A phenylalanine in a loop of the target, a nucleoside triphosphate pyrophosphatase from candidate-phyla bacteria, sat at the centre of the site covered by an 86-residue minibinder. All the structures and changes in binding described here were computed, and none was measured.

Target sequence: MPKIILASQSKQRLNLVKTLNLPIEILPADIDEQAVLFFDQYDKAEKIALAKAQKVAETENDAIIIAADTFCYLQGKILEKPKTLDEAREMLHFQSGQKIEVLTGYAFLNTKTNLSKSGCEKILVEMRRLSEAEIERYVNTEPVLTWSAAFSPAYDSGMALIKNIKGNLTAFTHGLPIDLLVNFLEPVR

Starting binder sequence: SAEEAFVEEKRLQLRALFYEALEALQKGNEKLAEAKIIQMLEILKLLKHPENFFGFLARLRAQNEAVFDRGLGKVPEIKAQYDAAQ

Here is the predicted structure of the unmutated complex.
């Protein structure tokens, strides 16, 4: 069994990968995400995930490297982490009642065999219409500054903001398509 | 649907041309880059909503405005729509 490296500091991704009951090493990638050129938002997610995996691969010659990048996209805007609670309120108001895209780029590399798999999972998320009072409670009780788009579906309170989804479940909830990872690992298990 | 499949097919063609144009620009081959840009713009004419793809055009223009603007000028139908959207 080769060394398995999660190139991410995401607790949600780590918790998901831990369910595979395999030894996991965490080694976050240090890349300049702003330097990545892309055709569209789907390529952006994939290319950032690839860059993270390739950065870790530079120092690993017998490992499977798992990298990902997740963001929300709505009306031409990528929804980053809000910097203030007011920005978080504005983001939640902007998403209220909308169909947003959650994009999870992924990259899996076997550095010994040079086999790789990468892509982007698109999750269409229909948000409930959120009242002002609901937004205020959420912003004041949840760590909204730590999440892109000011919410996280990996927590029960974030799930309650959502009316419907279409797409890969764990690519949405945990930022990593676990089904694709399991398939990539199958030959070496 | 058939329309979704057609748009996806054209998106893949546009994506390939985008990266070919970028490579040509990086190598200083302006004639090839302009040709690839024109090909992308001609594909956009086949779409009901070409404005949905204008984001990558802006990113490509940022790499070399002169080459992009020459290519855009060769496809007046898309130029009019692109300029109106700016």
């Amino acid at each position: 069994m080769p060394k398995i490296i999660l190139a991410s500091q995401s607790k949600q991704r780590l918790n998901l990968v831990k369910t595979l009951n395999l030894p996991i090493e965490i080694l976050p990638a240090d890349i300049d995400e702003q330097a990545v050129l892309f055709f569209d938002q789907y390529d952006k997610a994939e290319k950032i995930a690839l860059a993270k995996a390739q950065k870790v691969a530079e120092t690993e010659n017998d490992a499977i490297i798992i990298a990902a990048d997740t963001f929300c996209y709505l009306q031409g805007k990528i929804l980053e982490k809000p910097k203030t609670l007011d920005e978080a309120r504005e983001m939640l108001h902007f998403q209220s009642g909308q169909k947003i895209e959650v994009l999870t780029g992924y990259a899996f590399l076997n550095t010994k065999t040079n086999l790789s798999k990468s892509g982007c999972e698109k999750i269409l998320v229909e948000m409930r219409r959120l009242s002002e009072a609901e937004i205020e409670r959420y912003v004041n009780t949840e760590p909204v500054l730590t999440w892109s788009a000011a919410f996280s579906p990996a927590y029960d309170s974030g799930m309650a903001l959502i009316k419907n989804i279409k797409g890969n479940l764990t690519a949405f909830t945990h930022g990593l398509p676990i089904d694709l990872l399991v398939n990539f690992l199958e030959p070496v298990r | 649907s058939a329309e979704e499949a057609f748009v996806e097919e054209k998106r893949l063609q546009l994506r390939a041309l985008f990266y070919e144009a970028l490579e040509a620009l990086q190598k200083g081959n302006e004639k090839l880059a302009e040709a690839k840009i024109i090909q992308m713009l001609e594909i956009l004419k086949l779409l009901k909503h070409p404005e949905n793809f204008f984001g990558f055009l802006a990113r490509l223009r940022a790499q070399n405005e002169a080459v992009f603007d020459r290519g855009l000028g060769k496809v007046p139908e898309i130029k009019a729509q692109y300029d109106a959207a700016q």

That phenylalanine, F39, shared the target's loop with L37, F38 and D40, while Y42, D43 and K47 lay on the adjoining helix. The binder met this surface with R11, L14, R15, F18 and Y19 from helix 1, and with F56 and R59 from helix 3. Each mutation was made on the best design so far, the baseline, and judged against it.

The first trial, F18→I, replaced a helix 1 ring that lay against the target's F38 and F39. With isoleucine in place, predicted binding was far weaker than for the baseline. No reliable bound arrangement emerged, so there were no new contacts to read. A short side chain branched at the beta carbon was probably a poor substitute for a broad aromatic face.

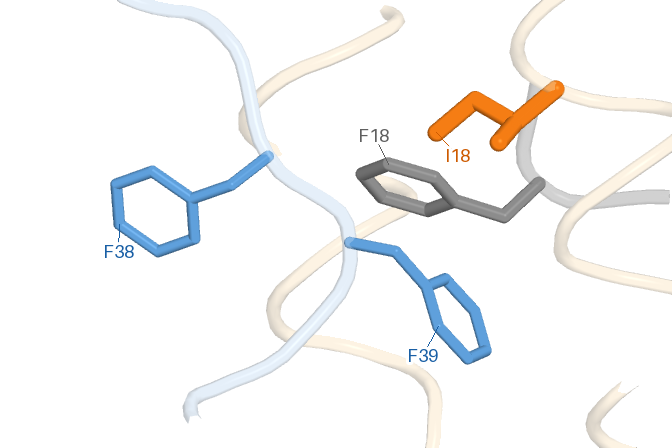
F18→I beside target F38 and F39, with the old side chain in gray, the new one in orange and the target's residues in blue. Only one of the repeated predictions is pictured each time, with dashes for its possible hydrogen bonds; the text follows the consensus of the predictions, so the two can differ.

F18→L took the same ring away from the same pair of target phenylalanines. On this prediction, leucine made binding weaker. It still reached F39 but not F38, and although the binder's F53 came onto F39, its Y19 lost contact with both rings and its hydrogen bond to the F39 backbone. Hydrophobicity alone apparently did only part of the ring's job.

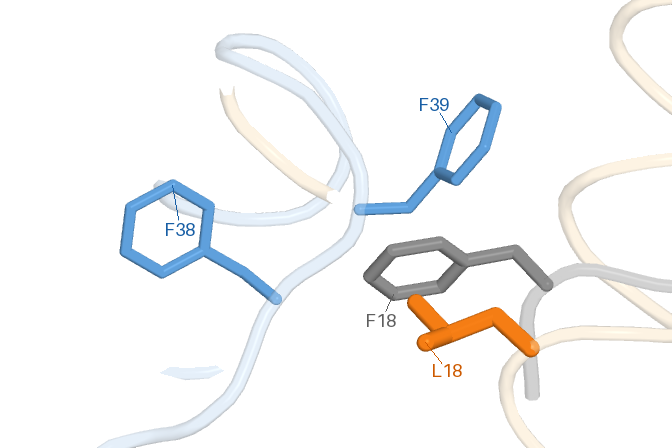
F18→L with target F38 and F39.

Farther along helix 1, Q26→F changed a glutamine that only grazed the target's L37. The substitution was neutral with respect to computed affinity. The new ring found no lasting partner, presumably because it sat too far out on the rim, and the starting design remained the baseline.

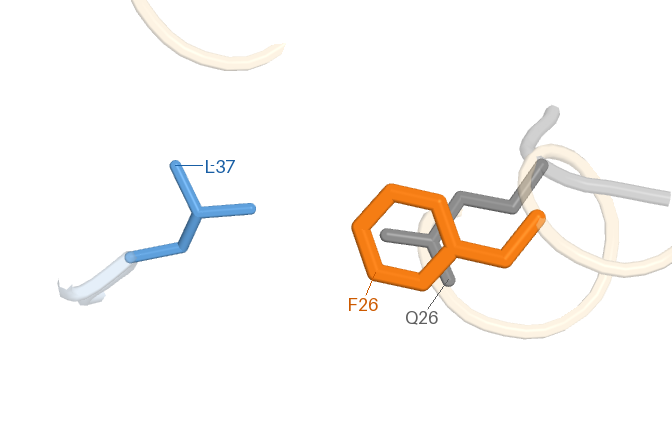
Q26→F with target L37.

R15→K altered a helix 1 arginine that rested against target F39 and D43 and formed a salt bridge with the latter. With lysine, predicted binding improved, and the mutation was carried forward. K15 kept the same partners and the salt bridge, while the binder's Y19 slipped off F39. These contacts did not explain the gain.

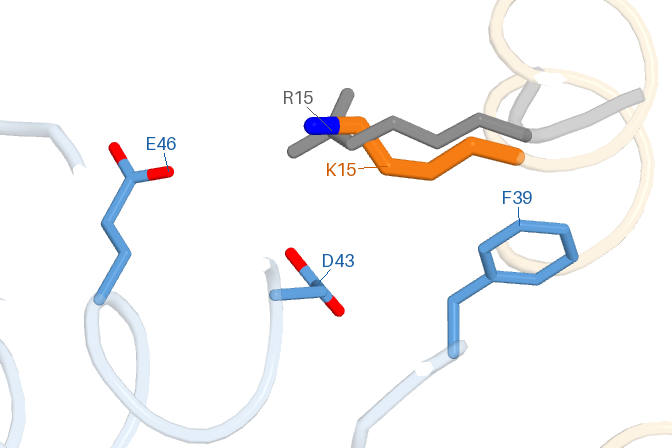
R15→K with target F39, D43 and E46.

K15→Y then put a ring where the lysine had touched target F39 and paired with D43. In this variant, the modelled association was weaker than in the baseline, so lysine stayed. The tyrosine lay against both residues and hydrogen-bonded to the target's D43 and K47, but could form no salt bridge. A flexible, positive side chain seemed better suited to the neighbourhood of the aspartate than a bulky neutral one.

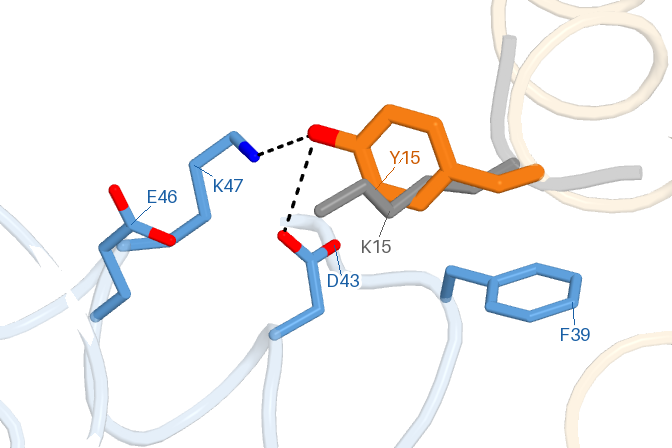
K15→Y with target F39, D43, E46 and K47.

F18→I came up again, now alongside K15, removing the ring that met target F38 and F39. The variant was predicted to bind far worse. Once more the binder could not be placed with confidence, which suggested that the lysine had done nothing to ease the need for a broad side chain here.

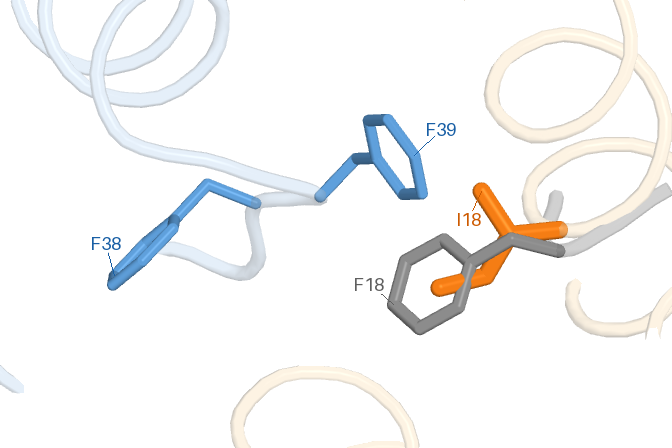
F18→I with target F38 and F39.

F18→Y added a hydroxyl to that ring, where it faced the target's two phenylalanines. With tyrosine in place, computed binding was about the same as for the baseline, and F18 was retained. Y18 touched both rings and added a hydrogen bond to the F38 backbone, to no evident benefit. Taken with leucine and isoleucine, this pointed to aromatic shape as the property that counted.

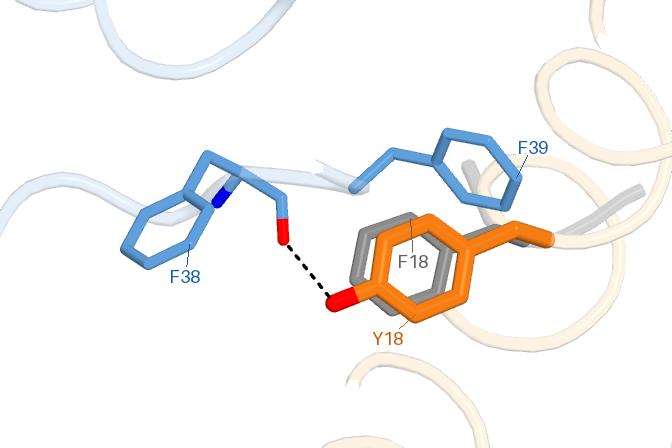
F18→Y with target F38 and F39.

One turn along helix 1, L22→V shortened a side chain in contact with target L37. By the prediction, this made binding stronger, and V22 joined K15 in the baseline. Valine still touched L37, and the binder's F18 now reached it too. The smaller residue may have let the target's leucine settle closer to that ring.

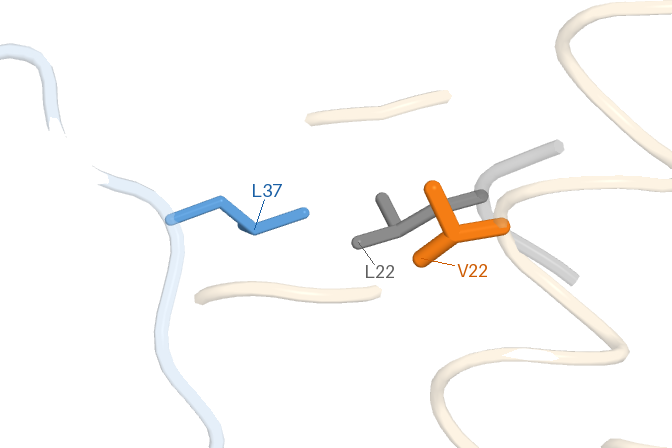
L22→V with target L37.

On helix 3, R59→A cut back an arginine that lay against target F38 and hydrogen-bonded to the backbone of F38 and F39. The substitution reduced predicted affinity and was dropped. Alanine made no persistent contact with the target. The arginine had probably helped fix the loop by reaching its main-chain carbonyls, which a methyl group cannot do.

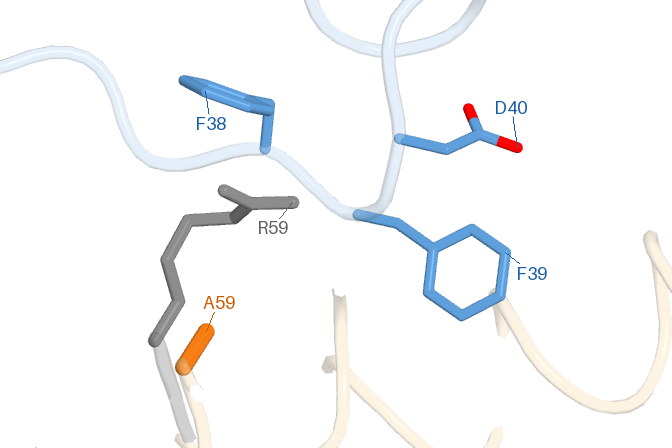
R59→A with target F38, F39 and D40.

R11→V replaced a helix 1 arginine that, in this baseline, formed a salt bridge with target D40 and leaned on Y42. With valine, modelled binding weakened. V11 touched F39 instead, the binder's Y19 regained its packing and backbone hydrogen bond at F39, and its Q63 met target L37. Those additions apparently did not repay the loss of the charge pair and the Y42 contact, and R11 stayed.

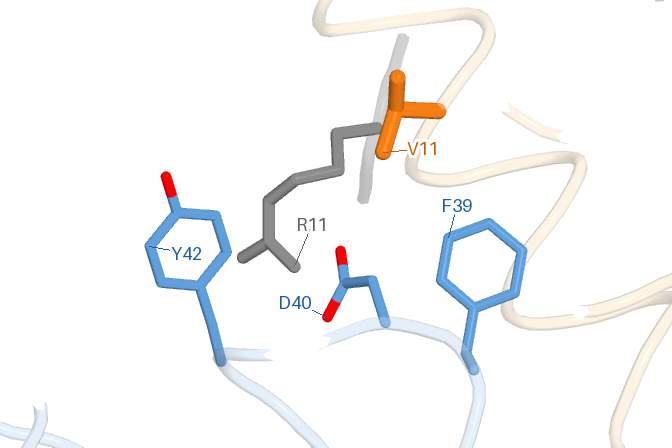
R11→V with target F39, D40 and Y42.

F53→D changed a helix 3 phenylalanine that only brushed target F39. In this variant, the predicted association was weaker than in the baseline. Aspartate had no stable target contact, and the binder's F18 lost target L37, although its R11 and Y19 picked up contacts with the loop. F53 may have supported the hydrophobic packing around the site, where a charge would be costly, and it was kept.

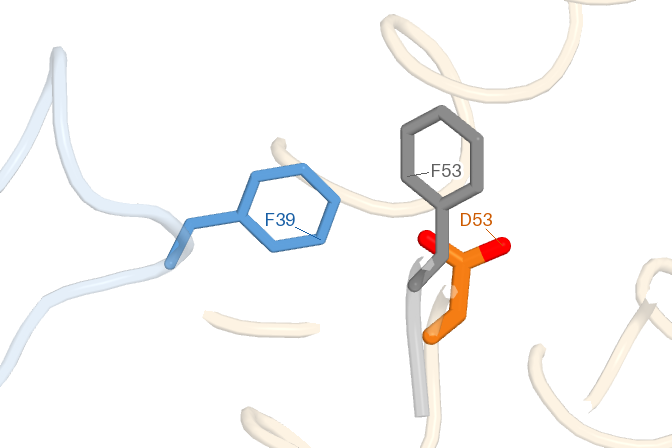
F53→D with target F39.

Y19→R replaced the helix 1 tyrosine that hydrogen-bonded to target D43 and lay against both D43 and K47. The variant was computed to bind far worse and was set aside. Arginine held no steady contact, even with an aspartate nearby, and the only gain was between binder Q63 and target L37. The rigid ring probably supplied a packing surface while aiming its hydroxyl, and a positive charge may also have been unwelcome near K47.

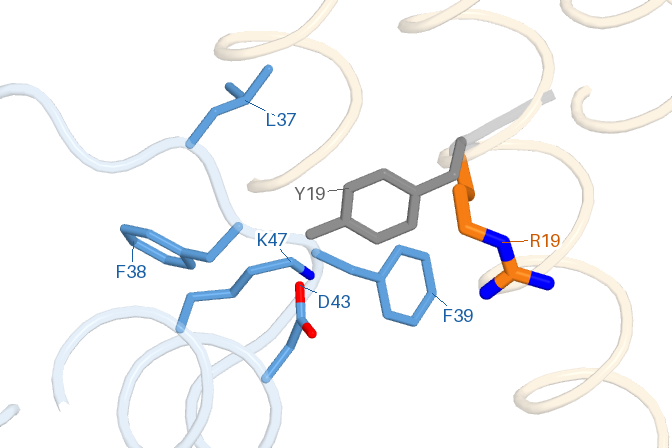
Y19→R with target L37, F38, F39, D43 and K47.

L14→Q put a polar residue in place of a helix 1 leucine that touched target F39. With glutamine there, expected binding was about the same as for the baseline, which kept its leucine. Q14 also rested on F39, so its methylene groups perhaps offered all the surface needed.

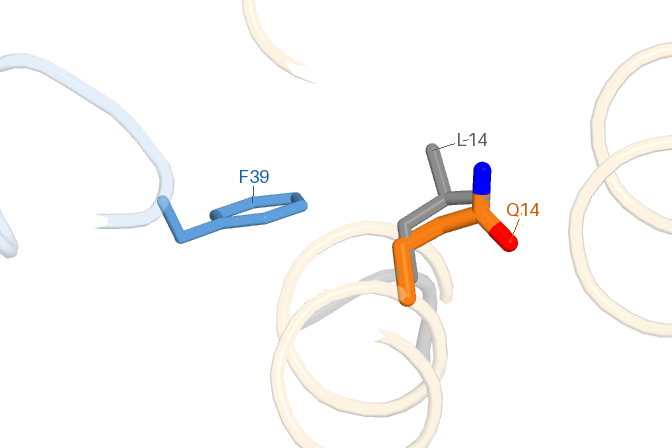
L14→Q with target F39.

E20→Q removed the charge from a helix 1 glutamate that had no regular partner on the target. On this prediction, binding was essentially no different, and the mutation was not kept. Glutamine found no partner either, as would be expected of a position outside the interface.

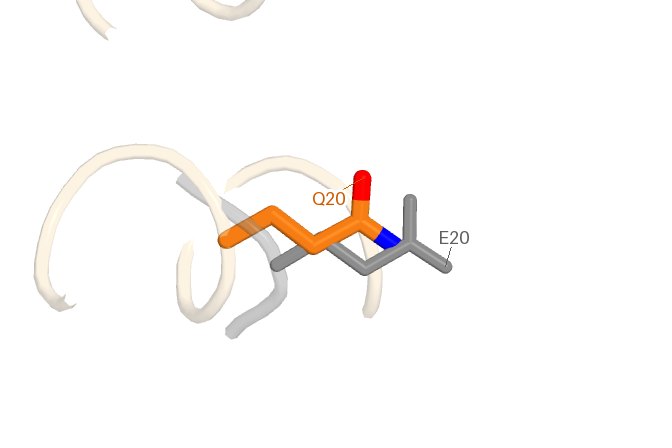
E20→Q, with no target residue near enough to be drawn.

F56→A removed a helix 3 ring that lay against target F39. The substitution enhanced predicted affinity and was kept. Alanine still touched F39, and the binder's F53 now packed against it as well, while K15 lost its salt bridge to target D43. The larger residue may have crowded F39, so that trimming it allowed a closer fit with F53.

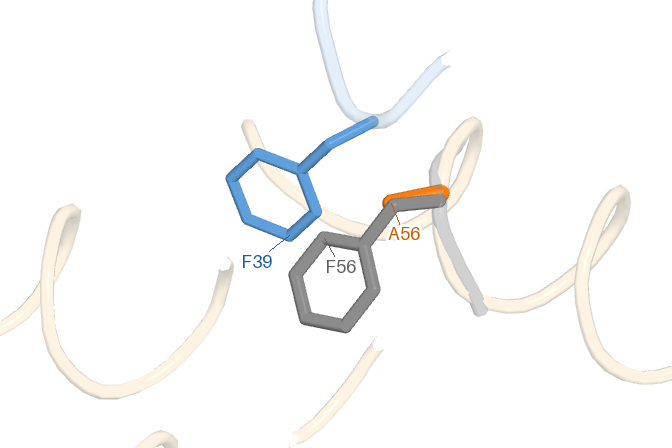
F56→A with target F39.

The best design overall was R15→K + L22→V + F56→A, which had a confidently modelled interface and was predicted to bind far better than the start.

Its sequence: SAEEAFVEEKRLQLKALFYEAVEALQKGNEKLAEAKIIQMLEILKLLKHPENFFGALARLRAQNEAVFDRGLGKVPEIKAQYDAAQ

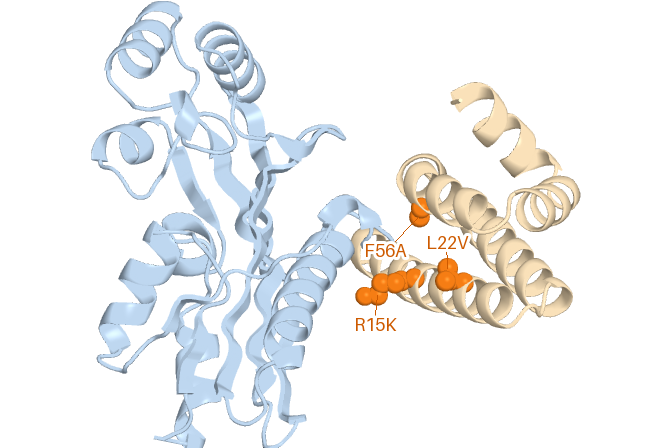
The whole final complex, with the target in pale blue, the binder in pale orange and the side chains that differ from the start as orange spheres.

The predictions favored a binder that fitted closely around the target's L37, F38 and F39 and anchored itself with polar contacts nearby. On the binder, that meant an aromatic ring at 18, either phenylalanine or tyrosine, and a tyrosine at 19 facing target D43 and K47. It also meant arginine at 11 for target D40 and Y42, and arginine at 59 for the loop's backbone. Lysine did best of the residues tried at 15, although its salt bridge was absent from the final model.

Around those anchors, the predictions preferred the smaller valine at 22 and alanine at 56, with phenylalanine retained at 53, and were indifferent to the changes tried at 14, 20 and 26. They argued most strongly against isoleucine at 18 and arginine at 19, and also against leucine at 18, tyrosine at 15, aspartate at 53, and trading either anchoring arginine for a small hydrophobic residue.